Researcher: The target is a DUF1311 domain-containing protein from Cyanobacteriota: MQANSANSSSQSNPRSGAIDCSNPQTQQEMNQCAAQGYENADRELQAMYQQMQGQMSDNARSQLETAQKEWVEFRTAECHLEAKANEGGSMYPTVLYRCMERVTRDRMKQLQEQVNVKRQIVN

The starting nanobody, numbered sequentially, is: QVQLQESGGGLVQAGGSLRLSCAASGRSFSIYPVGWFRQAPGKEREFVATVNGLGVRTVYADFVKGRFTLSRDNAKNMVYLQMNSLKPEDTAVYYCGALKSLPSGKDEKAYDYWGQGTQVTVSS

Predicted structure:
């Protein structure tokens, strides 16, 4: 089942020609749903990231940008490693994108924890 | 990283067709959304089309909808822009770019990698 997001993009109607991702019926549908889950998570991370950048000094912003760039490379490498056994097979996109989604949501938790710690220190 | 090279540009008469190719080298091309942009002399670079990493979701600029088709073949690390019913207004240098993350694929500033460009000239 898709996350309970009201952030469905209307620009290309990506959800309007939609597969029912609560019950995908084919490997192709599973692949598309996994990709959608990753795309949703990445969009949410980008929104959090932009909000964080707006609250930072130029120097801190630059350091965050460097860290995020390297983290994007990590996400790609880690998920290709996790999906290695499925390479060339029909399940490969599902395994890959589920990993991509999971790693992306873990990053969101990490960034949110850093924000929470800074608030607690100030208080 | 990812290196991109466009090909398939050239001179064509109005009403004609061209197929542009974007060849990628490097790992993980199949994850990245790919976009095409174009720039005519004296004009801003403008969005043409983008396709997601899986190759199943495409977005086109309004001025090219119905005439251009964007596709990708991840086994070959290729993205194709089929351009039909070409008009003189389509004359530009065409660039392919790749995103590591998914902001809007319409914003050229969000792209991490770019090719060198290929010239398309449509004569009347």
């Amino acid at each position: 089942m898709q996350a309970n997001s009201a952030n469905s993009s209307s620009q290309s109607n990506p959800r309007s020609g939609a597969i029912d991702c609560s019950n995908p019926q084919t490997q192709q549908e599973m692949n598309q749903c996994a990709a959608q889950g990753y795309e949703n998570a990445d969009r949410e991370l980008q929104a959090m990231y932009q909000q964080m950048q707006g609250q930072m000094s130029d120097n801190a912003r630059s350091q965050l940008e460097t860290a995020q760039k390297e983290w994007v490379e990590f996400r790609t490498a880690e998920c290709h490693l996790e999906a290695k056994a499925n390479e060339g097979g029909s399940m490969y996109p599902t395994v890959l994108y589920r990993c991509m989604e999971r790693v992306t949501r873990d990053r969101m938790k990490q960034l949110q924890e850093q924000v929470n710690v800074k608030r607690q220190i100030v208080n | 990283q990812v290196q991109l090279q466009e090909s398939g540009g050239g001179l064509v008469q109005a009403g004609g067709s061209l197929r542009l190719s974007c060849a990628a080298s490097g790992r993980s091309f199949s994850i990245y959304p790919v976009g095409w942009f174009r720039q005519a002399p004296g004009k801003e670079r403008e969005f043409v089309a983008t396709v997601n990493g899986l190759g199943v979701r495409t977005v086109y600029a309004d001025f090219v909808k119905g005439r251009f088709t964007l596709s990708r073949d991840n086994a070959k690390n290729m993205v194709y822009l089929q351009m039909n019913s070409l008009k003189p207004e389509d004359t530009a240098v065409y660039y392919c770019g790749a995103l590591k993350s998914l902001p809007s694929g319409k914003d050229e500033k969000a792209y991490d990698y770019w090719g060198q460009g290929t010239q398309v000239t449509v004569s009347s």

Modeller: All structures and binding changes here are computational predictions, not observations.

Researcher: What does the first round give, with N to H at position 52 and V to T at position 59 in the binder's CDR2?

Modeller: The modelled interaction gets weaker, so the starting design remains the current lead. N52 hydrogen-bonds to target E39, while V59 has no consistent contact. Disturbing that bond may be the cost, but the mutant cannot be placed reliably.

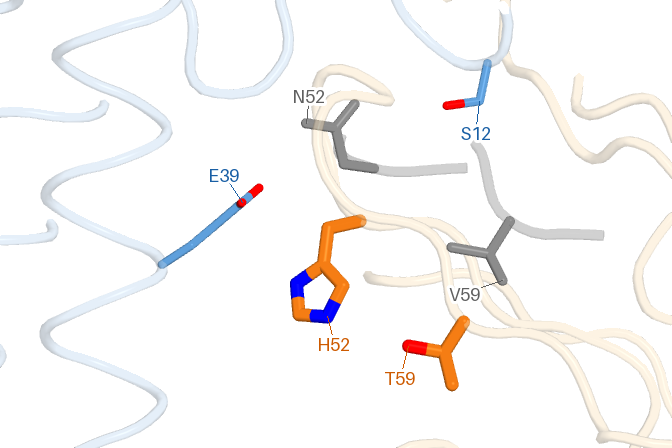
N to H at position 52 and V to T at position 59, with old side chains gray, new ones orange, and target S12 and E39 blue. Dashes in these pictures mark polar contacts in a single prediction; the text follows the consensus of the predictions, so the two can differ.

Researcher: And R to Y at position 57, also in CDR2?

Modeller: Predicted affinity is lower. R57 forms a salt bridge with target E39, which neutral tyrosine cannot reproduce. That suggests the charge matters, though the mutant's binding geometry is uncertain.

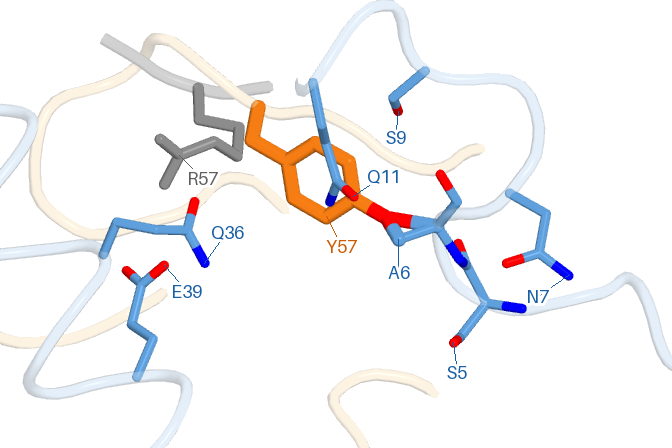
R to Y at position 57, with target residues including Q36 and E39.

Researcher: In CDR3, what about S to T at position 101?

Modeller: Predicted affinity is about the same, so the lead stands. Serine only grazes the target, whereas threonine, with its extra methyl, rests against target Q46 and V72. Binder K100 stops packing against target E73, perhaps offsetting that.

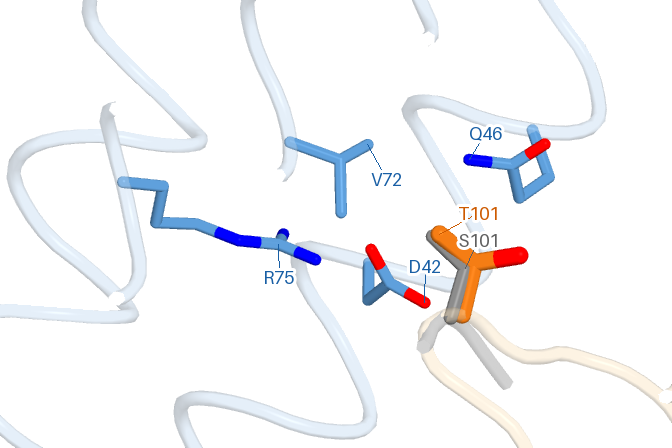
S to T at position 101, with target D42, Q46, V72 and R75.

Researcher: Suppose that mutation comes with L to F at position 102?

Modeller: The pair is predicted to stabilize the complex and enters the current lead. T101 again meets target Q46 and V72. F102 keeps leucine's contact with target E39 and backbone hydrogen bond to D42, and now also lies against D42. Since T101 alone changes little, the broad aromatic ring probably makes the difference.

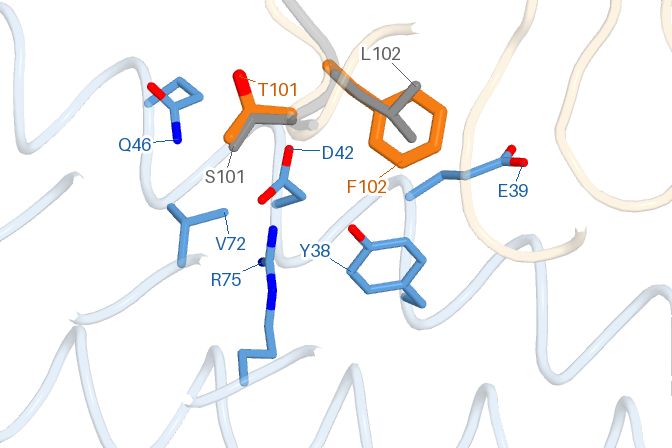
L to F at position 102 and S to T at position 101, with target E39, D42, Q46 and V72.

Researcher: How about L to M at position 54 with K to R at position 100?

Modeller: That design is inferior by the score. M54 trades target Q32 for Y97. R100 keeps the salt bridge to target E73 but loses the V72 contact and the backbone bond to R75. Binder R57 also sits near target R43, a like charge. Any of these could contribute.

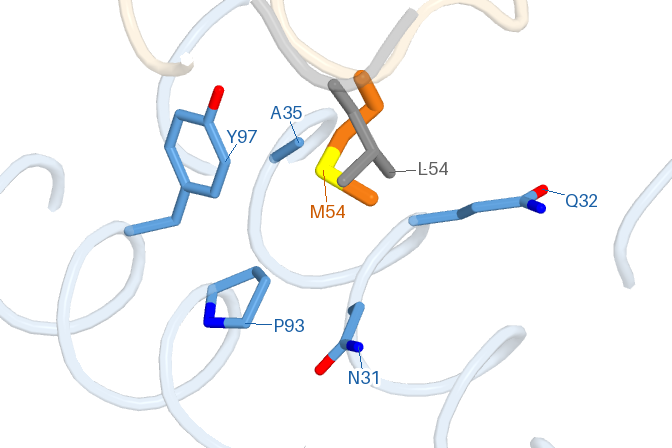
L to M at position 54, with target N31, Q32, A35, P93 and Y97.

Researcher: What does T to L at position 101 do?

Modeller: It is expected to reduce affinity. Leucine retains target V72 but not Q46, and binder K100 loses its backbone bond to target R75. This spot seems to suit a small polar side chain.

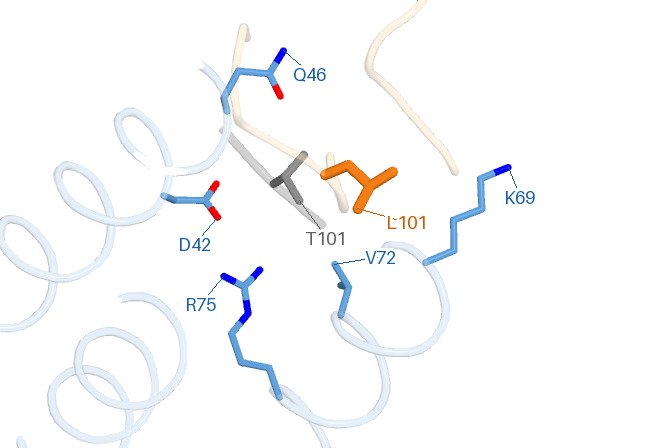
T to L at position 101, with target Q46, V72 and R75.

Researcher: Turning to CDR1, S to I at position 30?

Modeller: The modelled interaction gets stronger, and I30 is carried forward. The backbone bond to target Y97 persists while isoleucine settles against target P93, plausibly covering its nonpolar ring. Binder S28 also gains a hydrogen bond to target H80.

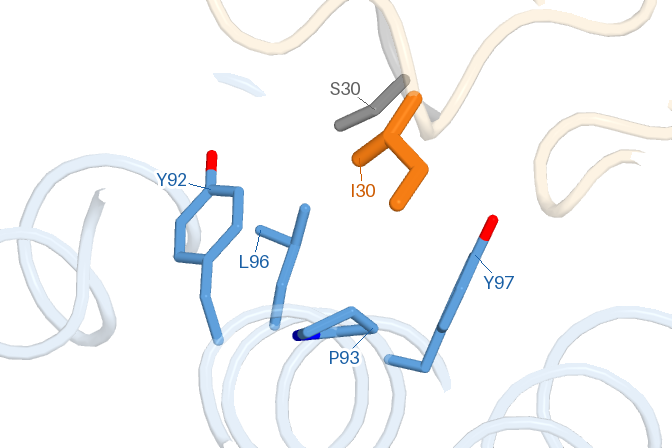
S to I at position 30, with target Y92, P93, L96 and Y97.

Researcher: And I to T at position 30?

Modeller: Predicted affinity is lower. The backbone bond survives, but the contact with target P93 goes, as does binder R27's with target H80. Threonine is branched too, so isoleucine's larger hydrophobic surface is probably what counts.

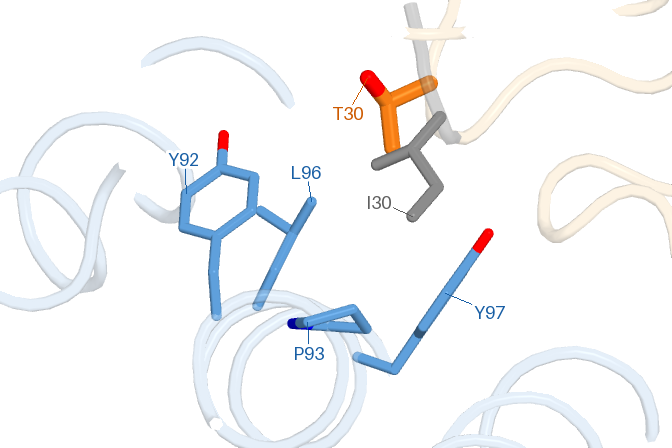
I to T at position 30, with target Y92, P93, L96 and Y97.

Researcher: What follows from Y to V at position 32?

Modeller: It is predicted to destabilize the complex. Y32 merely brushes target T76, yet with valine, binder I31 leaves T76 and binder L54 loses its backbone bond to target Y97. The ring may support the surrounding loops.

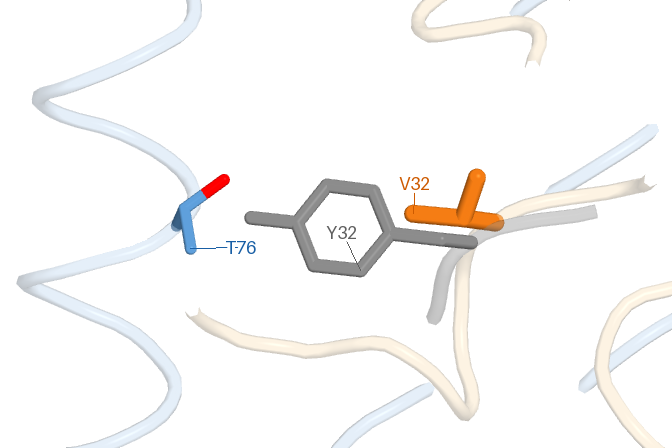
Y to V at position 32, with target T76.

Researcher: And Y to D at position 113, in CDR3?

Modeller: The modelled interaction is essentially unchanged, and Y113 stays. In this lead it only skims target E73, and aspartate makes no lasting contact, suggesting a peripheral position. Binder L54's backbone bond to target Y97 disappears here too, without evident cost.

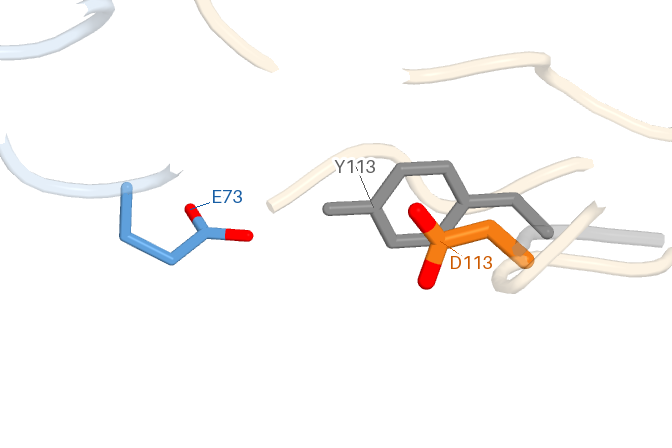
Y to D at position 113, with target E73.

Researcher: What of S to T at position 28 with V to T at position 56?

Modeller: They are about level by the score, so neither is kept. T28 packs against target H80 instead of hydrogen-bonding to it, and binder R27 picks up target A77. T56, shaped much like valine, still touches target Q32.

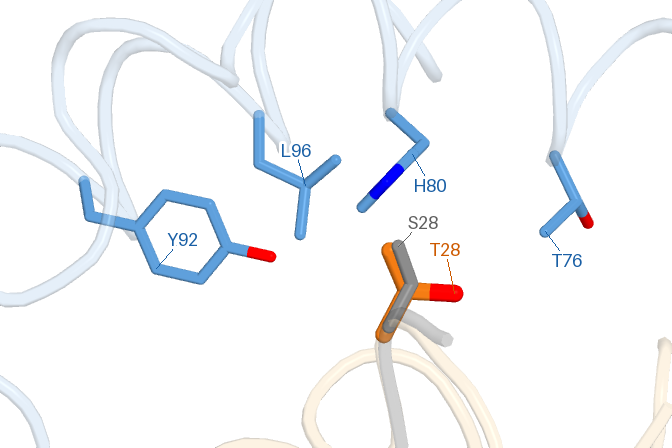
S to T at position 28, with target T76, H80, Y92 and L96.

Researcher: How does L to Q at position 54 fare with K to Y at position 100?

Modeller: Predicted affinity is far lower. Q54 contacts target Y97 but gives up leucine's packing across N31, Q32, A35 and P93. Y100 replaces the salt bridge to target E73 with a hydrogen bond, and binder F102 stops packing against target D42. New contacts from binder I30 do not compensate. Losing leucine's nonpolar coverage is a plausible cause, though neither mutation is isolated.

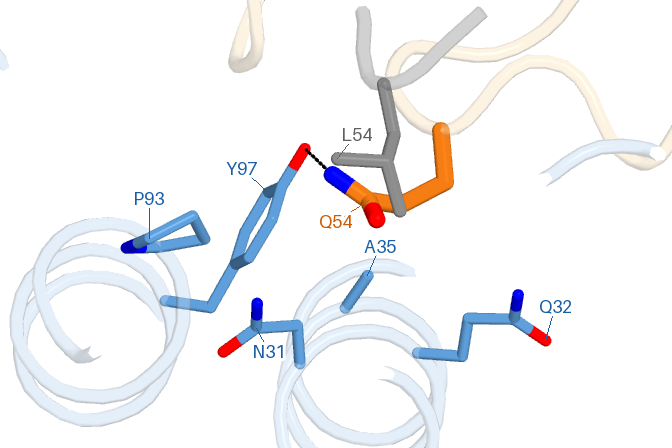
L to Q at position 54, with target N31, Q32, A35, P93 and Y97.

Researcher: And S to T at position 28 with I to E at position 30?

Modeller: The modelled interaction gets weaker. T28 touches target T76 and H80, and E30 hydrogen-bonds to target H80 and Y92 but leaves P93. Binder R27, I31 and K100 also lose contacts. The new bonds may not repay the cost of partly burying a charge.

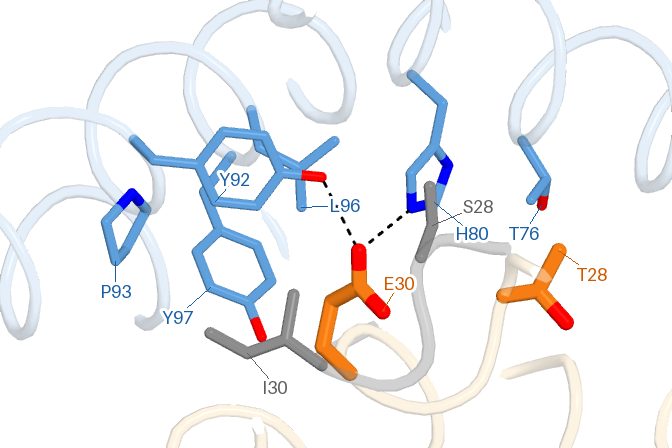
I to E at position 30 and S to T at position 28, with target T76, H80, Y92 and P93.

Researcher: What about S to V at position 28 with K to Q at position 100?

Modeller: Together they are expected to enhance affinity, and both join the current lead. V28 exchanges a hydrogen bond to target H80 for packing against T76, H80 and L96. Q100 gives up the salt bridge to target E73 but keeps the V72 contact and R75 backbone bond, while binder Y113 hydrogen-bonds to E73. Valine's nonpolar fit may help, but the credit cannot be divided.

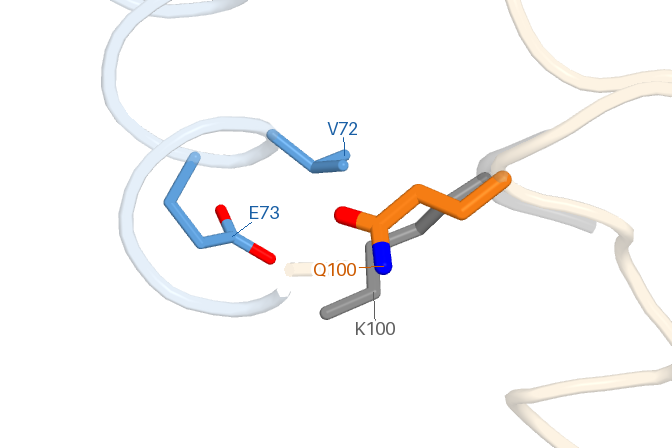
K to Q at position 100, with target V72 and E73.

Researcher: Then V to Y at position 28 with Q to L at position 100?

Modeller: This pair is inferior by the score. Y28 keeps target T76 and H80 but misses L96, while L100 preserves the V72 and R75 contacts. Tyrosine may be too bulky, or leucine poorly suited beside the target's acidic E73.

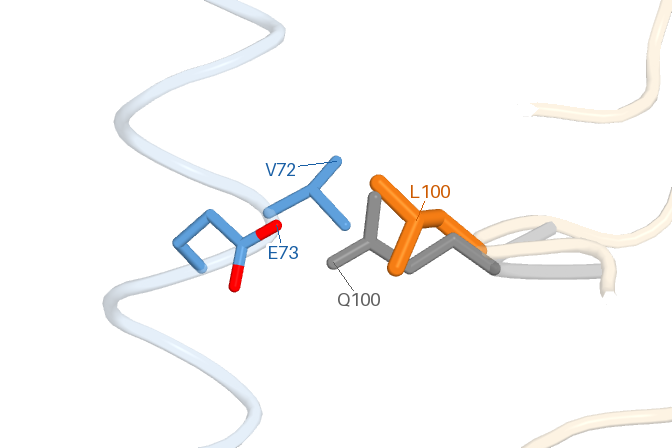
Q to L at position 100, with target V72 and E73.

Researcher: What happens with P to N at position 103?

Modeller: Predicted affinity is higher, so N103 is kept. Neither residue steadily touches the target. Binder F102 moves from target Y38 and E39 to R43, binder T101 gains contact with target V72, and binder L54 leaves target P93. Removing proline may let CDR3 resettle, but the contacts give no clear explanation.

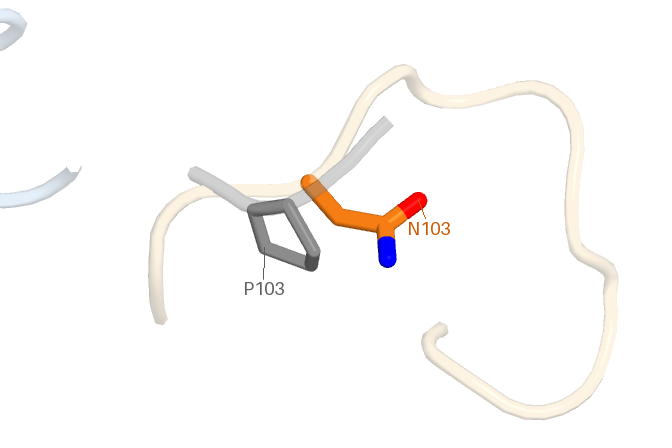
P to N at position 103, with no target residue near enough to show.

Researcher: And I to D at position 31 with G to M at position 53?

Modeller: They are predicted to destabilize the complex greatly. D31 hydrogen-bonds to target H80 but abandons isoleucine's seat on T76, L96 and M100. M53 reaches target A35, Y38 and Y97. The binder shifts, and its R27 and V28 lose target H80. Charge beside a hydrophobic patch, bulk replacing glycine, or both could be responsible.

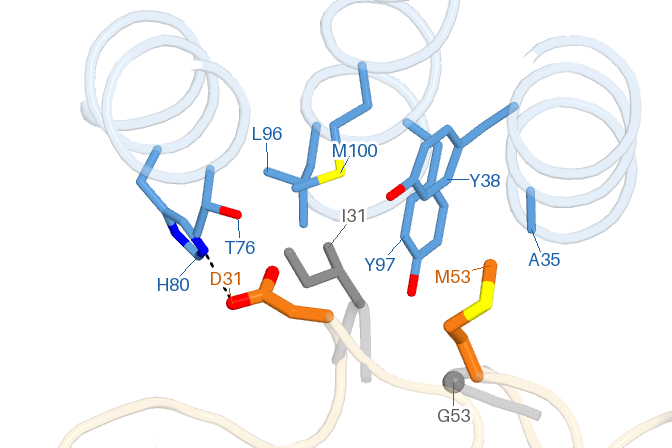
I to D at position 31 and G to M at position 53, with target A35, Y38, H80, L96 and M100.

Researcher: How about I to V at position 31?

Modeller: Predicted affinity barely moves, and I31 stays. Valine loses target T76 but still covers L96 and M100, suggesting those hydrophobic contacts matter more.

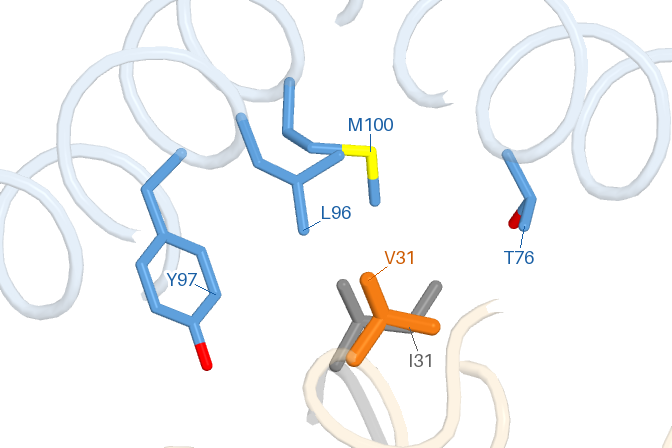
I to V at position 31, with target T76, L96, Y97 and M100.

Researcher: Which design comes out best overall?

Modeller: The lead carrying V28, I30, Q100, T101, F102 and N103. Its interface is confidently modelled, and its predicted affinity is far higher than at the start: QVQLQESGGGLVQAGGSLRLSCAASGRVFIIYPVGWFRQAPGKEREFVATVNGLGVRTVYADFVKGRFTLSRDNAKNMVYLQMNSLKPEDTAVYYCGALQTFNSGKDEKAYDYWGQGTQVTVSS

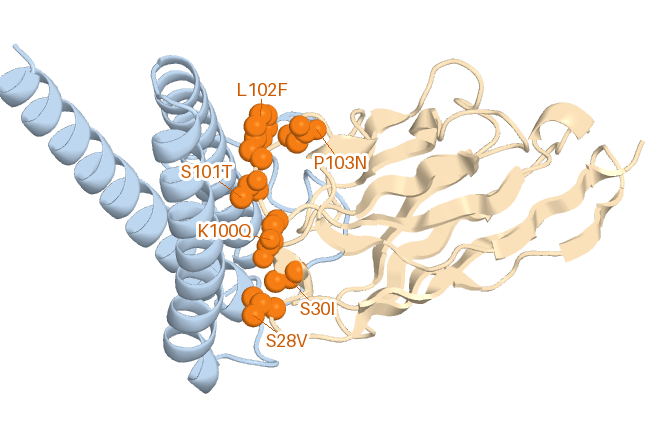
The final complex, with the target pale blue, the binder pale orange and side chains that differ from the start as orange spheres.

Researcher: So what does this target want from a binder?

Modeller: In CDR1, the predictions favor branched hydrophobic residues at 28, 30 and 31, covering target T76, H80, P93, L96 and M100, with Y32 retained beside them. In CDR2, they favor N52 and positively charged R57 facing target E39, and leucine at 54 against target N31, Q32 and A35. In CDR3, they favor glutamine at 100 by target V72, E73 and R75, compact threonine at 101 by target Q46, an aromatic ring at 102 against target D42 and R43, and asparagine over proline at 103.

They disfavor small polar residues at 30, leucine at 101 and tyrosine at 57. Acidic residues at 30 or 31, bulk at 28 or 53, and replacing L54 also look unfavorable, though that evidence comes only from paired mutations.